Antibody Fv designs against the ribonuclease P protein component from Chloroflexota

Target, the ribonuclease P protein component: MKKELRIRKPLDFSHVYTNGRSWVNGLLVLKALHVDNSHESRFGFTVARRTGNTVVRNTVKRRLRESVRHTLVKDGWDMIFVARQKAAVVSYQELRDAVQSILSKANLLTIDRQEKT

Starting Fv, with heavy and light chains each numbered sequentially: VH: EVQLQESGPSLVKPSQTLSLTCSVTGDSVSNGAWSWIRKFPGNKLEYMGYIYYNSIESYHPSLKSRISITRDTSKNQYYLQLNSVTTEDTATYYCASSLLTVWGAGTTVTVSS VL: DIVLTQSPATLSVTPGDSVSLSCRASQSVELDLHWYQQKSHESPRLLIKYADELTSGIPSRFSGSGSGTDFTLSINSVETEDFGMYFCQQDVNFLITFGGGTKLEIK

Here is the predicted structure of the unmutated complex.
């Protein structure tokens, strides 16, 4: 599996929050901004402030990042996944299913592998 | 796959303490939250409370003074203790996973002289 | 406390009919409304989570809709195994309450 690319610059996060589209399900908010079809997709991960203490939030963020790493997505997007409060109390498999579901809702899933590019 | 099973007495006398055990397989009771629910005669469901990281997030307000939920991570079990029971506590008691996605089979407890 | 009011209390139908069950919350529960089925001598079974998300293994004749205060569970073409109790449940802010239930019975 190709390692996912991370959104690193604060301005790039701000662009997604300001100009992107949003989707919601029971566990997640997805904010996504189309950049360029030749652009590899990049990922950001955050956890809602009321989710818990630092240990809880870091655990949720780590599980969320791992779930997205195992999911095939379209290229050309900057995507920020925001874990909602309930993400702290669900199983890893429930979190994985929520990632699949929100990406399907946004029409960002793909079956095409982009290996060895 | 998560599975839950309740165990404990089927008959308790008024003023005594009701104690139930939930045995969990397929996940650890040290993760997330673990709940107790009861169903009264007449099919009314009542959420009783749960345990999360050594805290109870409450609970039906009328139970707060007499309920205790605890766990034993070495046995992968969690427990309900309900003090000073009356005949109004006669119900089927369920344990359930954090967001009530998986339920135990239930155990019927009668409070009677 | 958030009160969930289910209606009707009893719904008598013939297999093959399509039905809708209502759940009304006393204040907004956003999307945090879930539907359960409970048959005699069984534990509750989660059907719909977060208003409209069908649980894995539940037949597609079940669907959910609504947000905020007004929610509906729909069953297209009721089958004989669908008779039993249906409960709504909310957990906004982890303050869990249940509706009083709707009994779905054969006419």
């Amino acid at each position: 599996m190709k390692k996912e690319l991370r959104i690193r610059k604060p301005l790039d996060f701000s662009h997604v929050y300001t100009n992107g589209r949003s989707w919601v399900n029971g566990l997640l908010v997805l904010k996504a901004l189309h950049v360029d079809n030749s652009h590899e997709s990049r990922f950001g991960f955050t956890v809602a402030r009321r989710t818990g203490n630092t240990v809880v939030r870091n655990t949720v963020k780590r599980r969320l990042r791992e779930s997205v790493r195992h999911t095939l997505v379209k290229d050309g997007w900057d995507m920020i996944f925001v874990a909602r409060q309930k993400a702290a109390v669900v199983s890893y498999q429930e979190l994985r299913d929520a990632v699949q579901s929100i990406l399907s809702k946004a029409n960002l899933l793909t079956i095409d592998r982009q290996e060895k590019t | 796959e998560v599975q839950l099973q309740e165990s404990g007495p089927s008959l308790v006398k008024p003023s005594q303490t009701l104690s139930l055990t939930c045995s969990v397989t397929g996940d650890s009771v040290s993760n997330g939250a673990w709940s107790w629910i009861r169903k009264f005669p007449g099919n009314k469901l009542e959420y009783m409370g749960y345990i999360y990281y050594n805290s109870i997030e409450s609970y039906h307000p009328s139970l707060k003074s007499r309920i205790s939920i605890t766990r034993d991570t070495s046995k992968n079990q969690y427990y309900l203790q309900l003090n000073s029971v009356t005949t109004e506590d006669t119900a089927t008691y369920y344990c359930a996973s954090s967001l009530l996605t998986v339920w135990g089979a239930g155990t019927t407890v009668t409070v009677s002289s | 406390d958030i009160v969930l009011t289910q209606s009707p209390a009893t719904l008598s139908v013939t297999p093959g009919d399509s039905v809708s069950l209502s759940c009304r919350a006393s204040q907004s529960v956003e999307l945090d409304l879930h539907w359960y089925q409970q048959k005699s001598h069984e534990s509750p079974r989660l059907l719909i989570k977060y208003a409209d998300e069908l649980t894995s293994g539940i037949p597609s004749r079940f669907s959910g809709s609504g947000s905020g205060t007004d929610f509906t569970l729909s069953i297209n073409s009721v089958e004989t195994e669908d008779f039993g109790m249906y409960f709504c449940q909310q957990d906004v802010n982890f303050l869990i309450t249940f509706g009083g239930g709707t009994k779905l019975e054969i006419k």

All structures and binding outcomes here are computational predictions, not experimental measurements.

Design 1. The mutation was light D32Y, in CDR-L1, where the aspartate formed a salt bridge with target K86. The model suggested that D32Y left affinity lower than in the starting design, which remained the parent. The variant could not be placed reliably on the target, so its contacts were unknown. The likely cost was the loss of a negative charge beside the lysine, perhaps compounded by the bulk of the ring.

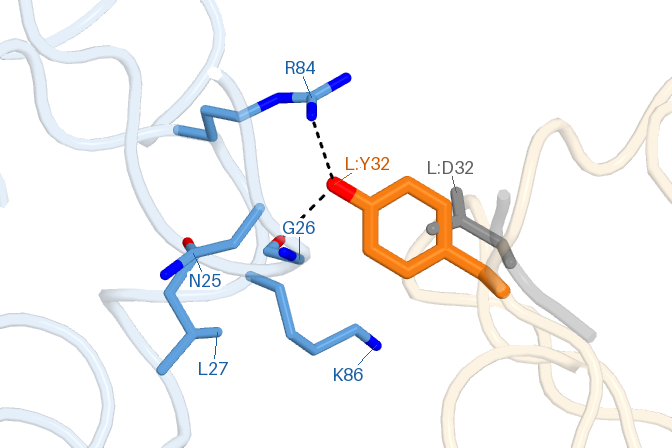
Light D32Y with target R84 and K86, showing the old side chain in gray, the new one in orange and the target's residues in blue. Here and below, any dashes link polar atoms that lie close in one sampled model; the description keeps to bonds found in a majority of the models.

Design 2. Light Y50Q changed a CDR-L2 tyrosine that lay against target G26 and K86. The predicted verdict was an impaired binder, and the parent was kept. No dependable structure of the complex emerged. Glutamine presumably gave up the ring's packing surface without supplying a useful interaction in return.

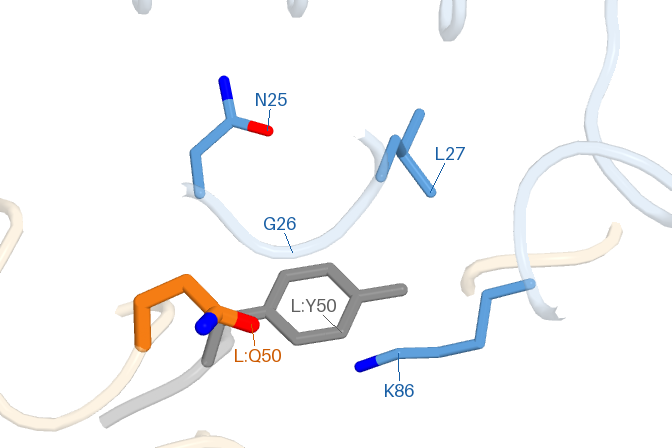
Light Y50Q with target N25, G26, L27 and K86.

Design 3. Light F94N replaced a CDR-L3 phenylalanine that rested on Q85, K86 and V89, in a helical stretch of the target. The predicted consequence was weakened binding, so the mutation was dropped. The binding geometry was uncertain. A phenyl ring can cover both a valine and the carbon portions of glutamine and lysine, which a small polar asparagine probably could not do.

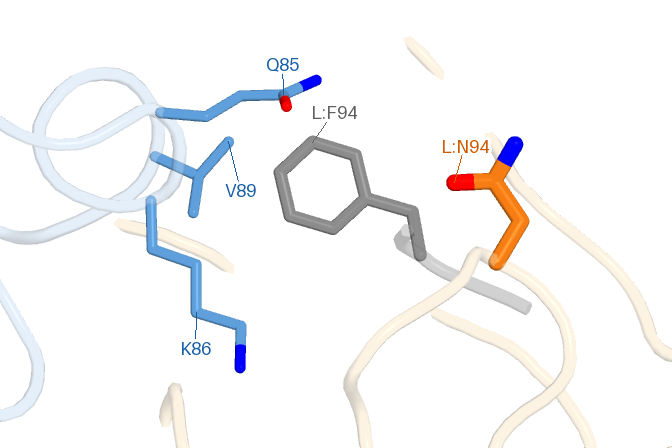
Light F94N with target Q85, K86 and V89.

Design 4. Light Y50L put leucine in place of the tyrosine that touched target G26 and K86. After Y50L, the computed affinity was lower, and the parent stood. Again the model settled on no clear arrangement. Taken with Y50Q, this suggested that neither a neutral amide nor a branched hydrocarbon made up for the tyrosine's contacts.

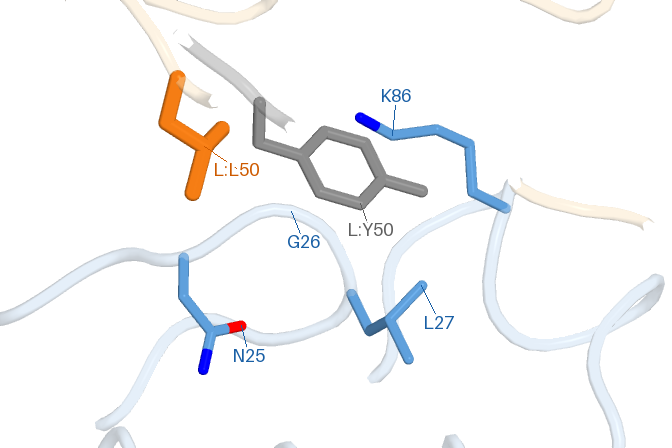
Light Y50L with target N25, G26, L27 and K86.

Design 5. Light Y50D exchanged the same ring, packed against target G26 and K86, for a short acidic side chain. The variant gave a predicted gain in affinity and became the parent. Light D50 hydrogen-bonded to the backbone of G26, in a target loop. Elsewhere, heavy S98 gained a hydrogen bond to target E94, heavy L99 moved from target K86 to E94, and light E53 formed a salt bridge with target K105. Light D91 lost its backbone hydrogen bond to K86. Aspartate may have succeeded where glutamine and leucine had not because it combined a short reach to the backbone with a charge suited to this basic region, although the wider rearrangement could also have contributed.

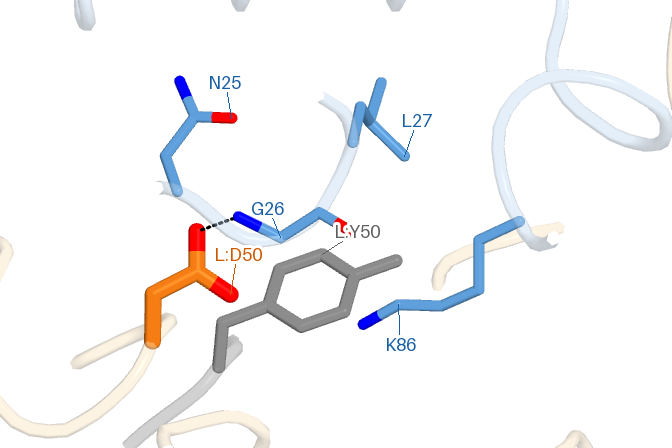
Light Y50D with target N25, G26, L27 and K86.

Design 6. Heavy L99D altered a CDR-H3 leucine that packed on target V90 and E94. The model suggested that affinity fell far below the parent's, and the leucine was retained. There was no trustworthy structure to inspect. The mutation probably both removed a hydrophobic partner for V90 and brought a negative charge close to E94.

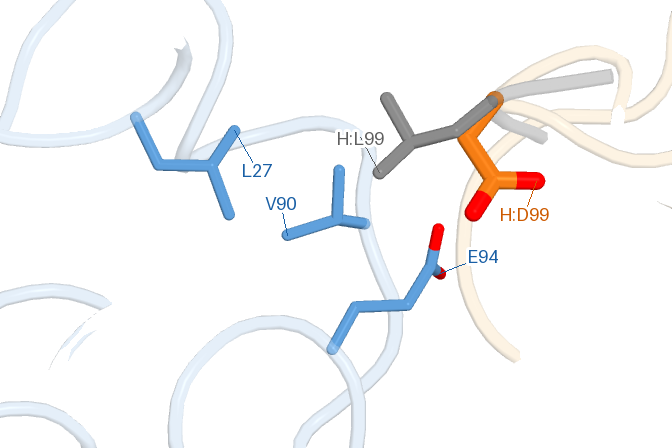
Heavy L99D with target L27, V90 and E94.

Design 7. Light N93V changed a CDR-L3 asparagine that had no consistent contact with the target. The predicted verdict was an impaired binder, leaving the parent unchanged. The model was unsure how this variant sat, and the contacts did not explain the loss. One possibility was that asparagine supported the loop shape that presented light D91 and F94.

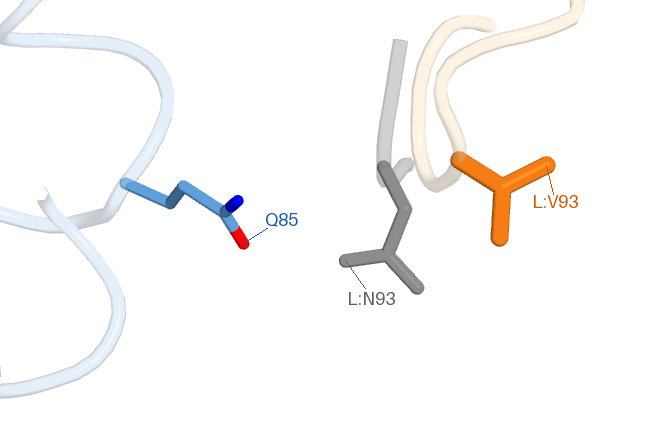
Light N93V with target Q85.

Design 8. Heavy L99N replaced the leucine against target V90 and E94 with a neutral polar residue of similar size. The predicted consequence was greatly weakened binding, and the mutation was discarded. The complex could not be modelled with confidence. Since uncharged asparagine also fared very poorly, repulsion from E94 was unlikely to be the whole explanation for L99D. Lost hydrophobic packing fitted both results.

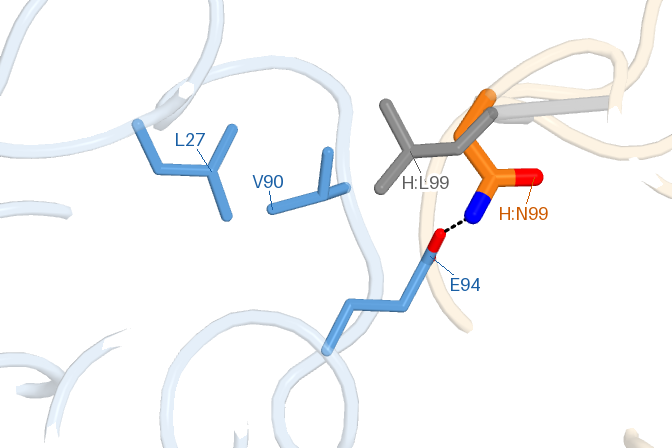
Heavy L99N with target L27, V90 and E94.

Design 9. Light D91G removed a CDR-L3 side chain that both packed against target K86 and formed a salt bridge with it. After D91G, the computed affinity was much lower, so the aspartate stayed. No reliable placement was found. Together with light D32Y, the result suggested that K86 needed acidic partners around it, though glycine may also have loosened the loop.

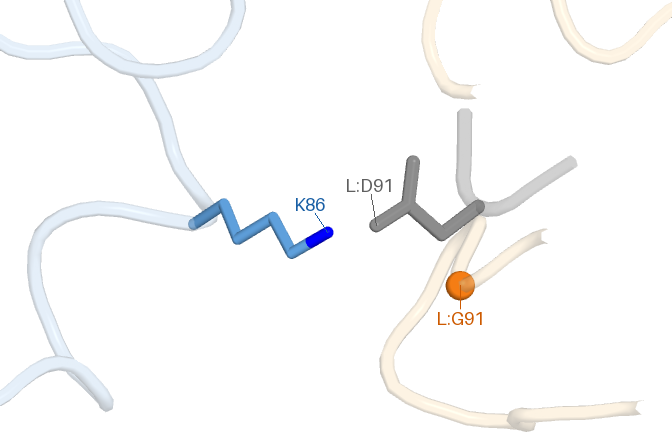
Light D91G with target K86.

Design 10. Light E30W put tryptophan in place of a CDR-L1 glutamate that formed a salt bridge with target R84. The variant gave a predicted gain in affinity and was carried forward as the parent. Light W30 packed on R84 and also on V24, in a target strand. An indole can lie along an arginine while covering a neighboring hydrophobic side chain. That broader contact probably outweighed the salt bridge, since ion pairs exposed to water often contribute little.

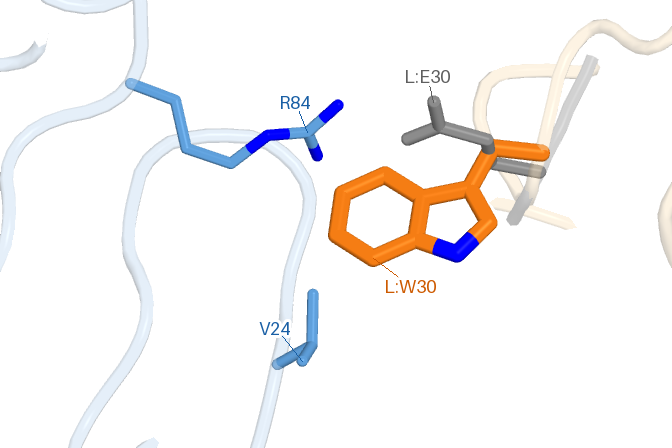
Light E30W with target V24 and R84.

Design 11. Light L31I swapped the CDR-L1 leucine touching target V24 and N25 for its isomer. The model suggested that L31I left affinity higher than before, and this design became the parent. Isoleucine touched the same residues, so the contacts alone did not account for the gain. Branching closer to the backbone may have fitted the strand better or steadied the loop.

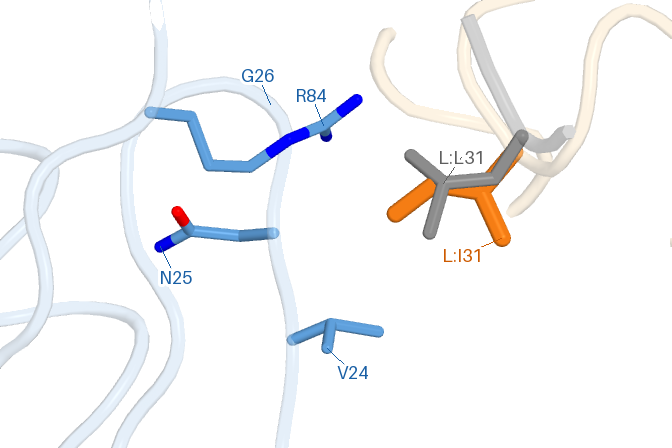
Light L31I with target V24, N25, G26 and R84.

Design 12. Heavy L99R introduced a long, positive side chain where leucine packed on target V90 and E94. The predicted verdict was an impaired binder, and the parent was kept. Heavy R99 packed on target L27 and V90, but instead of pairing with E94 it brought its charge near target K86. Repulsion there was a likely cost. Its carbon chain preserved some hydrophobic contact, which might explain why the loss was smaller than with aspartate or asparagine.

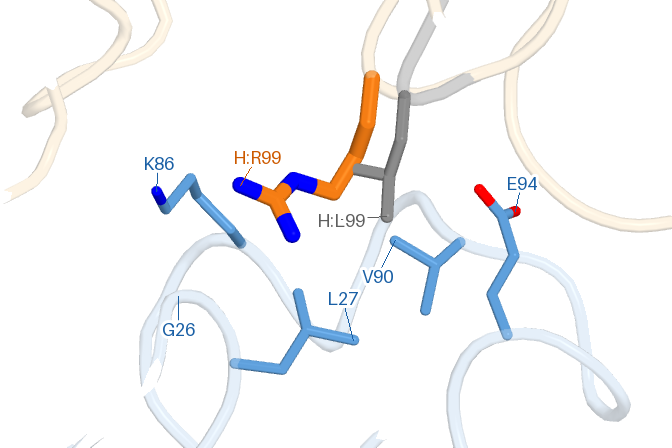
Heavy L99R with target L27, K86, V90 and E94.

Design 13. Heavy S98K changed the CDR-H3 serine that hydrogen-bonded to target E94. The predicted consequence was weakened binding, so serine was retained. Heavy K98 lay against target V89 and made no salt bridge with E94. Lysine was probably too long to meet the glutamate from this position. As with heavy L99R, an opposite charge nearby did not guarantee an ion pair.

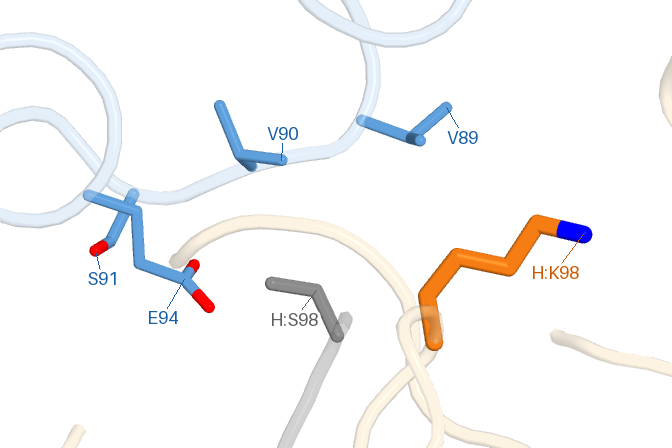
Heavy S98K with target V89, V90, S91 and E94.

Design 14. Heavy S97T added a methyl group to a CDR-H3 serine that only grazed target E94. After S97T, the computed affinity was about the same, and the parent was not replaced. Heavy T97 had no persistent contact with the target. The position appeared peripheral enough for a conservative change to matter little.

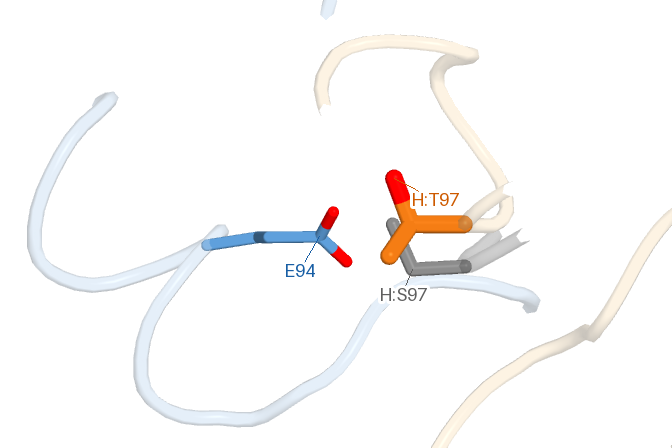
Heavy S97T with target E94.

Design 15. Heavy Y52S shortened a CDR-H2 tyrosine that packed on target A88 and V89 and hydrogen-bonded to the A88 backbone. The variant gave a predicted gain in affinity and became the parent. Heavy S52 still touched V89, and its neighbors joined in: heavy Y50 packed on V89, while heavy Y53 packed on target R63 and hydrogen-bonded to the A88 backbone. Light E53 lost a hydrogen bond to target S101. Removing the large ring probably let the rest of CDR-H2 settle closer to the target.

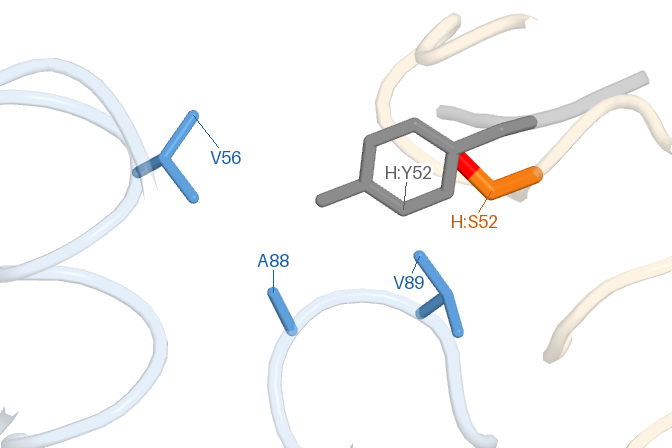
Heavy Y52S with target V56, A88 and V89.

Design 16. Light D50Y restored the original tyrosine in place of the aspartate that hydrogen-bonded to the backbone of target G26. The model suggested that affinity ended far lower than in the parent, which was kept. Light Y50 packed on target N25 and G26, and heavy L99 regained contact with target K86. However, light D32 lost its salt bridge to K86, and light F94 no longer packed on that lysine. The ring probably disturbed the arrangement around K86, in addition to giving up the backbone hydrogen bond.

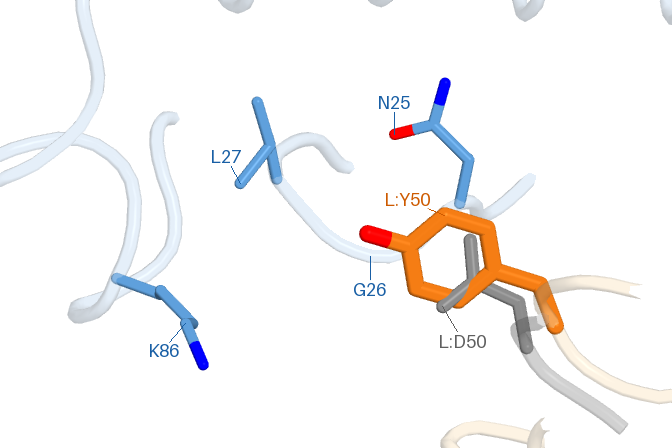
Light D50Y with target N25, G26, L27 and K86.

The best design overall was design 15, which carried light Y50D, E30W and L31I together with heavy Y52S. It was predicted to bind far better than the starting design, and its interface was modelled with confidence.

Final sequences: VH: EVQLQESGPSLVKPSQTLSLTCSVTGDSVSNGAWSWIRKFPGNKLEYMGYISYNSIESYHPSLKSRISITRDTSKNQYYLQLNSVTTEDTATYYCASSLLTVWGAGTTVTVSS VL: DIVLTQSPATLSVTPGDSVSLSCRASQSVWIDLHWYQQKSHESPRLLIKDADELTSGIPSRFSGSGSGTDFTLSINSVETEDFGMYFCQQDVNFLITFGGGTKLEIK

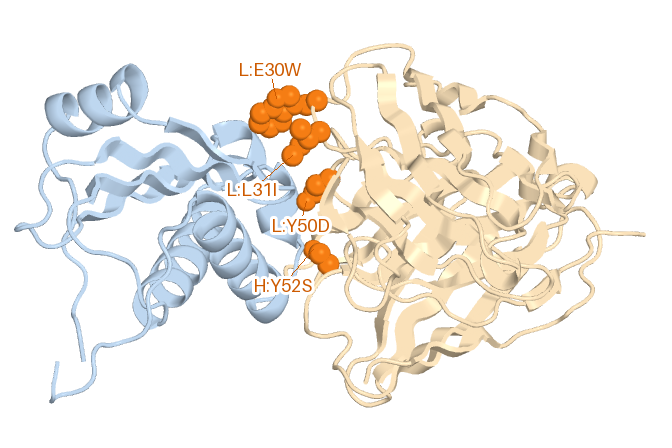
The whole final complex, with the target in pale blue, the binder in pale orange and the side chains that differ from the start as orange spheres.

Against this target, the predictions favored a light chain that surrounded K86 with acidic and aromatic groups. Light D32 and D91 supplied the salt bridges, with D32 also reaching target R84, and light F94 covered target Q85, K86 and V89. Nearby, they favored a short acid at light 50 for the G26 backbone, a large aromatic at light 30 for V24 and R84, and isoleucine at light 31 for V24 and N25. Light E53 paired with target K105, though it was never varied.

On the heavy chain, the predictions favored hydrophobic leucine at 99 against target V90 and E94, and a small hydrogen-bonding serine at 98 for E94. A small residue at heavy 52 went with broad coverage of target A88 and V89 by heavy A33, Y50, Y53 and N54, including hydrogen bonds to the target backbone.

They argued against removing the acids around K86, putting polar or charged residues at heavy 99, placing lysine at heavy 98, or using tyrosine, glutamine or leucine in place of aspartate at light 50. They also favored keeping the ring at light 94 and the asparagine at light 93, even though the latter made no lasting contact with the target.